Mutations in a minibinder against a DUF4253 domain-containing protein

The target was a DUF4253 domain-containing protein from the Terrabacteria group.

Target sequence: MREISDAQRLVLDLMRHGNFNQFDGDAVADDLMQHSDLWIACWFGDHSMPLRSLANLSLYGSIHGDSLYVLTTEENWESLVSLAESWEYDEIYAVFQNSDTVLLIAGDETYTTDPETKQELENSMGYALETLSEDLNIPALVLLQIWWD

Starting binder: SEEEKLVARAERAARRALRPNGYFGMTVEVELAEDGSFPIYISDRGRPVRVSDALMEEIERATRRTFALKPAQ

In silico complex, binder last:
């Protein structure tokens, strides 16, 4: 089991205060803590209104978001999707460092999307997977965006 | 049905495009019209919501992309 850094532990604790409809932040955080070997990093939320999110956290004890992002590898991404089956997500986008294909998992169905979807997701997150792979010296990265409607 | 699933995915895609632009908790309805168009209606608690032309084009692009999705092998 990989040791989780203090900073990543704080991100997991923040998820427990996440406020989107069906998202069970305690269950998600507990599962990610117990399966730390499956992922490299994870982060929560991301809207164009980050100041409002911080204000909500301070005022009401909850933080807005709609997505959990999990950075993993080609070796582990399917195990993470299996773990997420109990999280009641609406959609998972899987973005692969080594492919222009993005997978969309929704219900029992899996689809492929066009190559522009990968670029849009990387732009939205502010990270290109190839750059992260080089910085971290970890090949074959996969980014999962797990989205709750 | 397959149409219901497709419409639901299109509505989710529209909501996903709306949130980064500050539109939270919107009701989105997408129709499949007989002429092949898919009108998009955005409302907030029963009141119609207007968005910029640029955002509407983004939303329309997201819904068209949904109709073009291909099943994975």
């Amino acid at each position: 089991m990989r040791e989780i850094s203090d900073a990543q532990r704080l991100v997991l604790d923040l998820m427990r205060h996440g406020n989107f409809n069906q998202f069970d932040g305690d269950a998600v955080a507990d599962d990610l803590m117990q399966h730390s070997d499956l992922w490299i990093a994870c982060w929560f939320g991301d809207h164009s209104m980050p100041l409002r999110s911080l204000a909500n956290l301070s005022l009401y004890g909850s933080i807005h978001g709609d997505s959990l992002y999990v950075l993993t590898t080609e070796e582990n991404w399917e195990s993470l999707v299996s773990l997420a089956e109990s999280w009641e997500y609406d959609e998972i986008y899987a973005v692969f460092q080594n492919s222009d294909t993005v997978l969309l998992i929704a219900g029992d169905e899996t689809y492929t999307t066009d190559p522009e979807t990968k670029q849009e997701l990387e732009n939205s997150m502010g990270y290109a997977l190839e750059t992260l792979s080089e910085d971290l010296n970890i090949p074959a990265l996969v980014l999962l965006q797990i989205w709750w409607d | 049905s397959e149409e219901e699933k497709l419409v639901a995915r299109a509505e989710r895609a529209a909501r996903r495009a709306l949130r980064p632009n500050g539109y939270f908790g919107m009701t989105v309805e997408v129709e499949l019209a007989e002429d092949g168009s898919f009108p998009i209606y955005i409302s907030d608690r029963g009141r119609p919501v207007r968005v910029s032309d640029a955002l509407m084009e983004e939303i329309e692009r997201a819904t068209r992309r949904t109709f073009a999705l291909k099943p994975a092998q």

All structures were predictions, and every effect on binding was computed from them rather than measured.

Mutant 1. R19I and G22N changed the binder's first helix and the following loop. Arg19 had formed salt bridges with target Asp66 and Asp149, while Gly22 had no steady contact. The mutant scored far below the parent, the starting design, and was dropped. No reliable complex emerged. Isoleucine cannot pair with carboxylates, and replacing glycine can strain a loop, so either mutation could have been responsible.

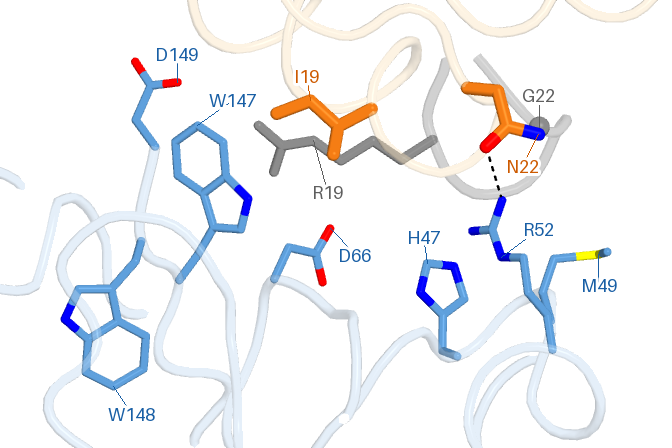
R19I and G22N near target Asp66, Trp148 and Asp149, with old side chains gray, new ones orange and target residues blue. Here and below, any dashes link polar atoms that lie close in one sampled model; the description keeps to bonds found in a majority of the models.

Mutant 2. R19K alone replaced the same arginine, the partner of target Asp66 and Asp149. It was predicted to be tolerated without gain, and the parent stayed. Lys19 lost Asp66 but kept the salt bridge to Asp149 and hydrogen-bonded to the target's Trp148 backbone. A long, positive side chain apparently sufficed.

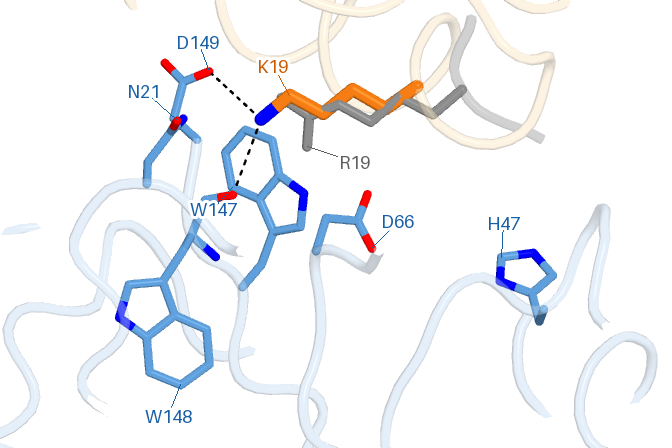
R19K beside target Asp66, Trp148 and Asp149.

Mutant 3. K5R and R19E both fell in the first helix, where Lys5 had grazed target Glu109 and Arg19 had bridged to Asp66 and Asp149. By the model, this mutant was much less likely to bind, and it was discarded. It had no dependable pose. Glutamate facing the target's aspartates was a likelier cause than the conservative K5R, though neither was tested alone.

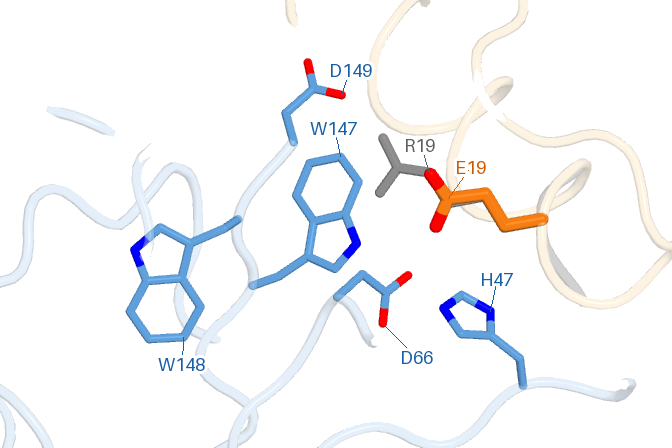
R19E, laid onto the parent's pose, near target Asp66 and Asp149.

Mutant 4. P20K altered the end of the first helix and F24Y the loop beyond it. Pro20 had made a backbone hydrogen bond to target Ser48, and Phe24 had brushed target Arg52. The modelled interaction got stronger, and this became the parent. Lys20 lay against target His47, and Tyr24 hydrogen-bonded to target Asp46. Elsewhere, binder Lys5 gained a salt bridge to target Glu109. Tyrosine's added hydroxyl plausibly suited this polar target loop, but the two mutations' contributions could not be separated.

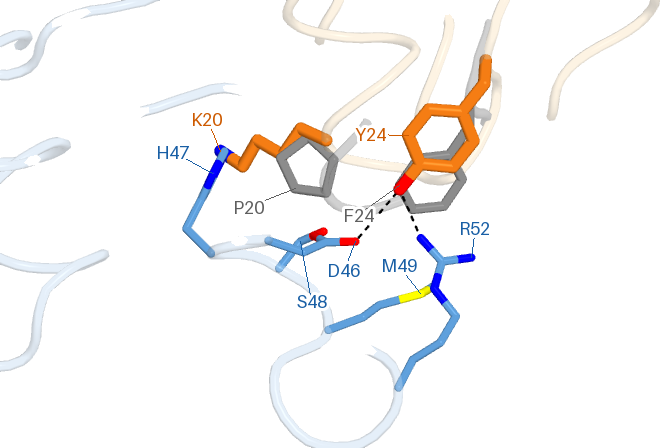
P20K and F24Y beside target Asp46, His47, Ser48 and Arg52.

Mutant 5. R12Y, R65N and L69F were combined. Arg12, in the first helix, had paired with target Glu91 and rested on Trp147 and Asp149. Arg65, in the second helix, had bridged to target Asp114, Glu116 and Glu120. Leu69, in the C-terminal tail, had nestled against target Leu104, Tyr111 and Thr113. The mutant underperformed severely in silico and was set aside. The model could not place it with confidence. Lost charge pairing, a bulky ring at position 69, or both may explain this.

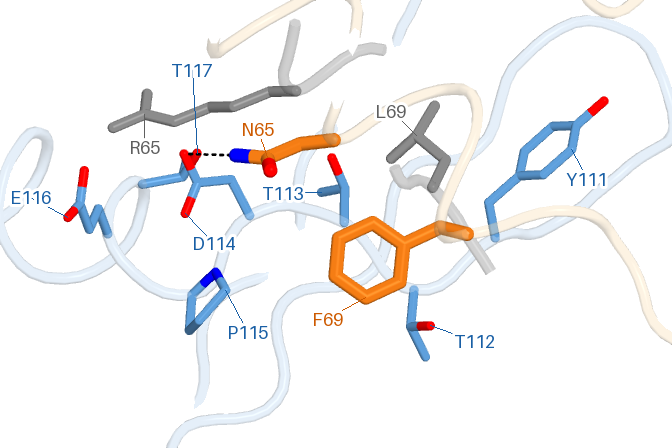
L69F and R65N near target Tyr111, Thr113, Asp114 and Glu116.

Mutant 6. L69M alone replaced the leucine lying on target Leu104, Tyr111 and Thr113. It outperformed the parent in silico and was carried forward. Met69 touched the same residues, while binder Arg12 now also packed against target Glu91. Unbranched, flexible methionine may have fitted this largely hydrophobic patch more closely.

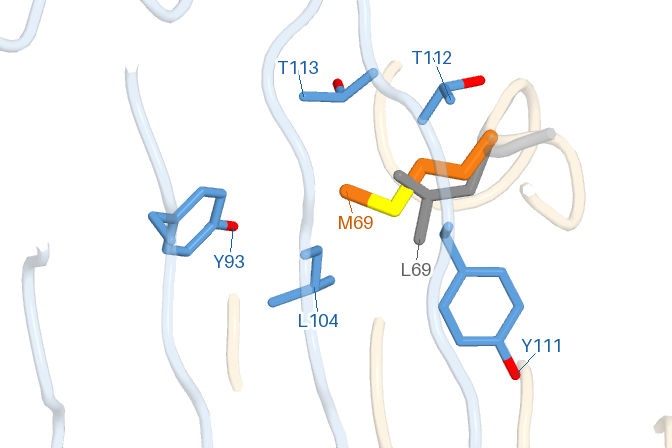
L69M among target Leu104, Tyr111 and Thr113.

Mutant 7. E60R reversed a charge in the second helix, where Glu60 had no steady target contact. The mutant scored about level with the parent and was not kept. Arg60 found no partner either, suggesting that positive charge offered little unless it reached the target's acids.

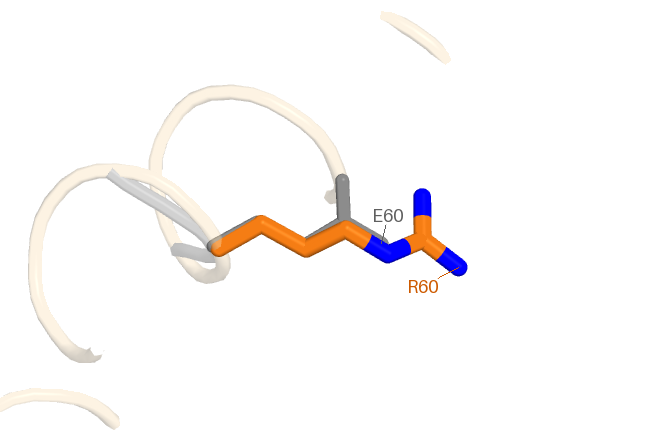
E60R, with no target residue close enough to draw.

Mutant 8. I40V shortened a residue in the binder's second strand that had made no lasting contact with the target. The modelled interaction was essentially unchanged, so Ile40 stayed. Valine also sat outside the interface, and the fold presumably accommodated the missing carbon.

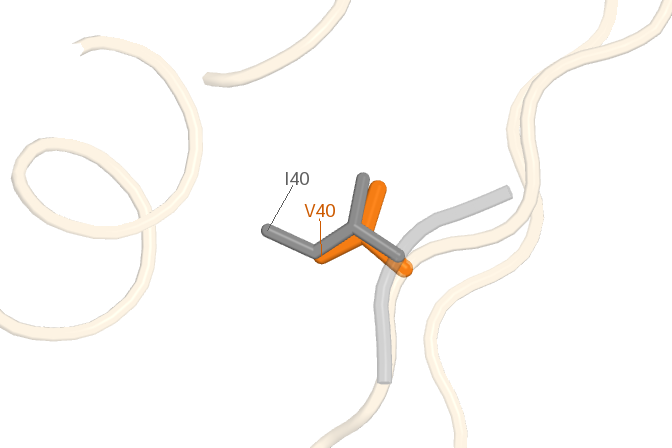
I40V, with no target residue within drawing range.

Mutant 9. A72I enlarged a tail residue that had shared a backbone hydrogen bond with target Thr110 and packed against Thr110 and Tyr111. It was predicted to be neutral and was not adopted. Ile72 kept those contacts and reached target Thr112, and binder Pro71 settled against target Tyr111. The backbone pairing with this target strand probably mattered more than side-chain size.

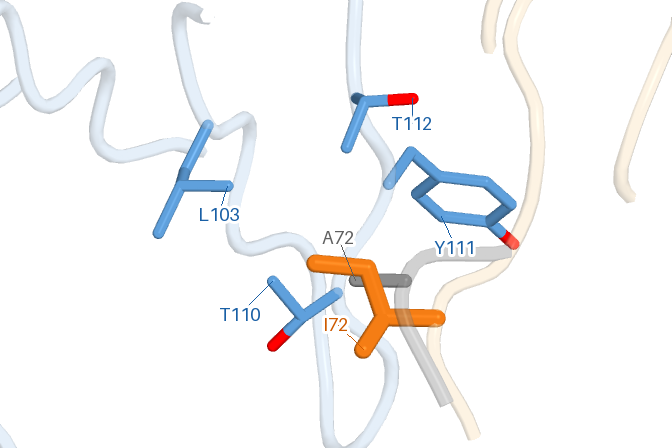
A72I beside target Thr110, Tyr111 and Thr112.

Mutant 10. R16D, R61N and M69V came together. Arg16, in the first helix, had bridged to target Glu91, hydrogen-bonded to Tyr93 and lain against Tyr93 and Trp147. Arg61, in the second helix, had only skimmed target Glu120, and Met69 had occupied the target's Leu104 patch. The combination was predicted to be highly damaging and was dropped. No credible pose remained. Aspartate could have repelled target Glu91 and valine could have underfilled the patch, but the blame could not be assigned.

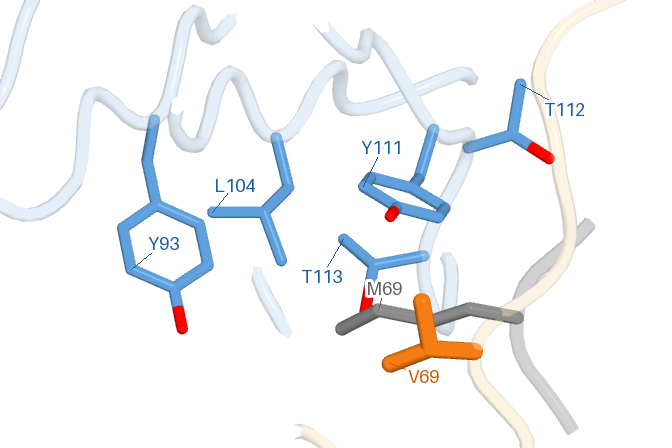
M69V near target Leu104, Tyr111 and Thr113.

Mutant 11. A14V changed the first helix, and E57A and R61K the second. Ala14 and Glu57 had lacked steady target contacts, and Arg61 had lightly touched target Glu120. This mutant scored above the parent and replaced it. Val14 and Ala57 still had no partners, whereas Lys61 formed salt bridges with target Glu116 and Glu120. That pairing was the most visible explanation, although removing a nearby negative charge or altering the binder's own packing may have contributed.

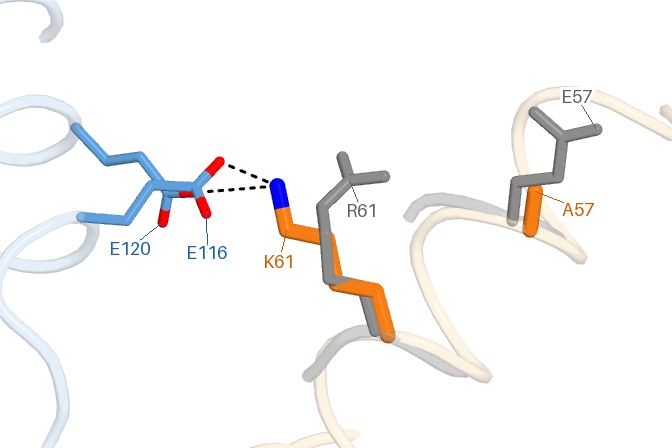
R61K and E57A with target Glu116 and Glu120.

Mutant 12. R16V alone replaced the arginine that had engaged target Glu91, Tyr93 and Trp147. The modelled interaction got much weaker, and Arg16 was retained. The complex could no longer be predicted reliably, a loss attributable to this one mutation. The site probably needed arginine's combination of reach, positive charge and a flat group that lies well against aromatic rings. Valine is also a poorer helix former.

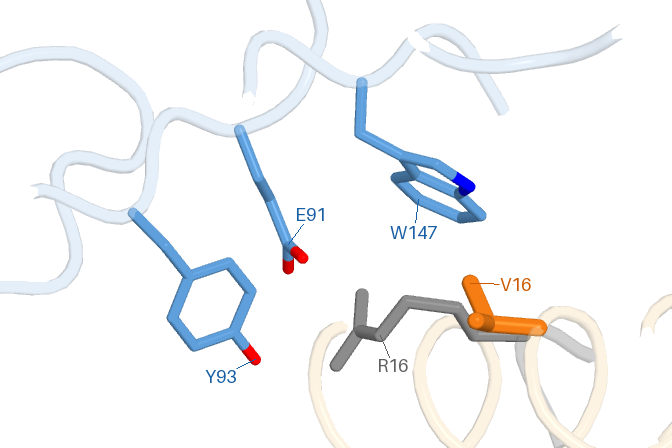
R16V, laid onto the parent's pose, near target Glu91, Tyr93 and Trp147.

Mutant 13. M69L restored the original residue where Met69 had touched target Leu104, Tyr111 and Thr113. It underperformed the parent in silico, so methionine stayed. Leu69 had the same neighbors, but binder Arg12 and Tyr24 lost packing against target Glu91 and Asp46, respectively, while binder Arg9 gained a salt bridge to target Glu109. Together with mutant 6, this showed a consistent modelled preference for methionine, perhaps through a subtle difference in how the binder sat.

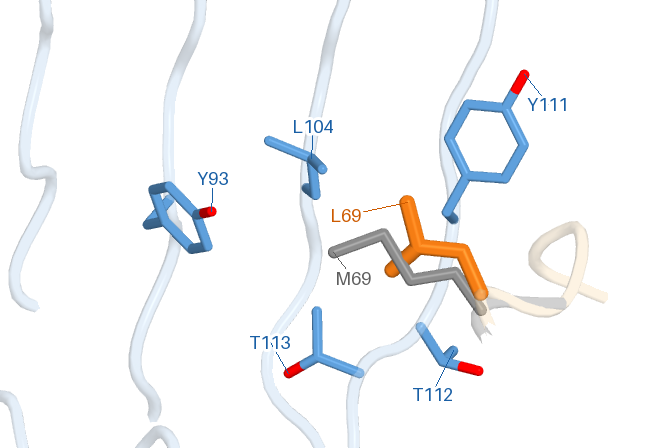
M69L among target Leu104, Tyr111 and Thr113.

Mutant 14. A72I was applied to the current parent, whose Ala72 still lay along target Thr110 and Tyr111. By the model it was about as likely to bind as the parent, which stayed. Ile72 kept the backbone bond to target Thr110 and traded Tyr111 for Thr112, while binder Pro71 packed against Tyr111. The extra bulk seemed merely to redistribute contacts.

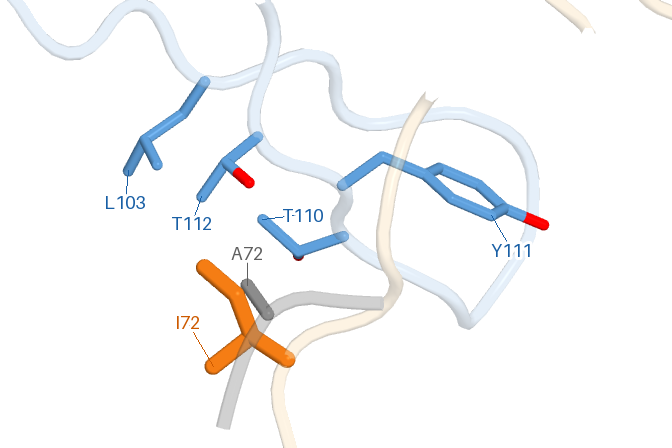
A72I along target Thr110, Tyr111 and Thr112.

Mutant 15. R16F, K61R and P71S were made together. Arg16 had engaged target Glu91, Tyr93 and Trp147, Lys61 had paired with target Glu116 and Glu120, and Pro71 in the tail had grazed target Thr110 and Tyr111. The mutant fell far below the parent in silico and was discarded. Its placement on the target was uncertain. Given mutant 12, losing Arg16 was the leading suspect, since phenylalanine offers a ring but no charge or side-chain hydrogen bond. The other mutations may have added to the loss.

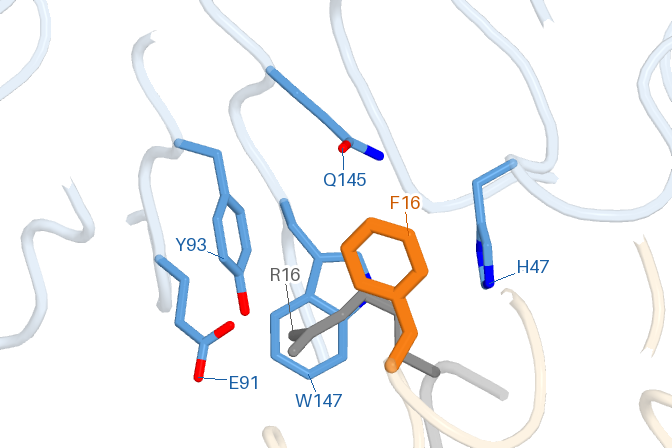
R16F near target Glu91, Tyr93 and Trp147.

Mutant 16. E2L was paired with A72I. Glu2, at the start of the first helix, had sat near the like-charged target Glu109, and Ala72 along target Thr110 and Tyr111. The pair was predicted to be damaging and was not kept. Leu2 made no steady contact, and Ile72 behaved as in mutant 14. Since A72I alone was neutral, E2L or the combination appeared responsible. The contacts did not explain why, though glutamate can stabilize a helix's N-terminus.

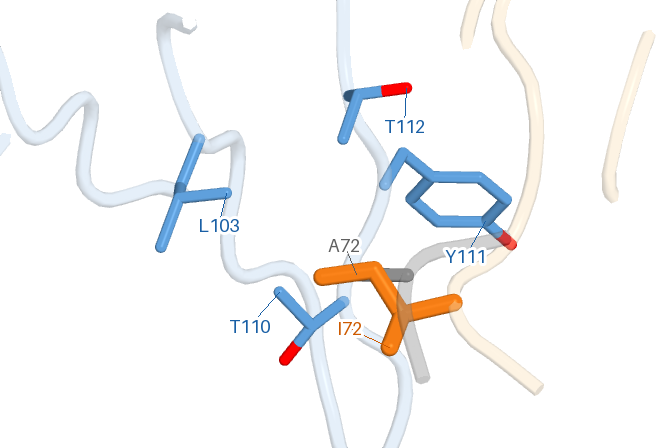
A72I next to target Thr110, Tyr111 and Thr112.

Mutant 17. E2L, R15W and Y24Q were combined. Glu2 had lain near target Glu109, Arg15 in the first helix had bridged to target Asp149, and Tyr24 had hydrogen-bonded to target Asp46 and Ser48. The model rated the mutant far less likely to bind, and the parent stood. Trp15 and Gln24 had no steady contacts, and Leu2 only brushed target Tyr111. Binder Arg12 lost target Glu91, which paired instead with binder Arg9, and Arg9 lost its hydrogen bond to target Tyr111. The first helix seemed to have shifted as polar anchors were lost, though no single mutation could be blamed.

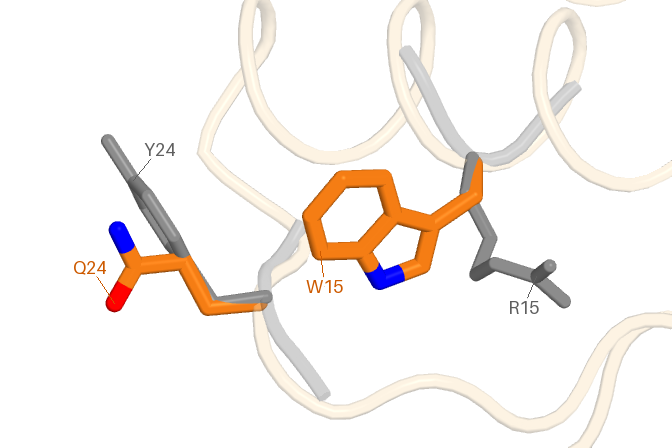
Y24Q and R15W, with the old binder laid onto the new pose and no target residue close enough to draw.

The best design was mutant 11, which carried A14V, P20K, F24Y, E57A, R61K and L69M. It scored far above the starting binder and had a confidently predicted interface.

Final binder: SEEEKLVARAERAVRRALRKNGYYGMTVEVELAEDGSFPIYISDRGRPVRVSDALMAEIEKATRRTFAMKPAQ

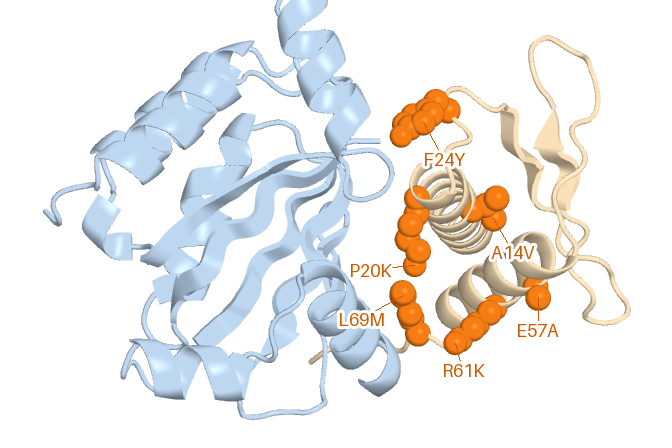
The whole final complex, with the target pale blue, the binder pale orange and side chains that differ from the start as orange spheres.

The predictions favored long, positive side chains placed directly against the target's acidic groups. On the binder's first helix, Arg12, Arg15, Arg16 and Arg19 covered the target surface around Glu91, Tyr93, Trp147 and Asp149, while Lys5 met target Glu109 and Arg9 met target Tyr111. Arg16 had the clearest individual support, and position 19 accepted lysine. On the second helix, Lys61 and Arg65 faced target Glu116 and Glu120, with Arg65 also reaching Asp114.

Away from the salt bridges, the model preferred methionine to leucine at binder position 69, against target Leu104, Tyr111 and Thr113. Binder Lys70 and Ala72 paired through their backbones with target Thr112 and Thr110, and a larger side chain at 72 added no predicted benefit. Tyr24 supplied hydrogen bonds to target Asp46 and Ser48, although its value was never isolated.

The predictions argued against replacing the interface arginines with neutral or acidic residues, since every mutant that did so fared far worse, albeit usually with other mutations present. They also gave no support to adding positive charge out of the target's reach, or to exchanging binder Glu2 for leucine merely because it sat near a like charge.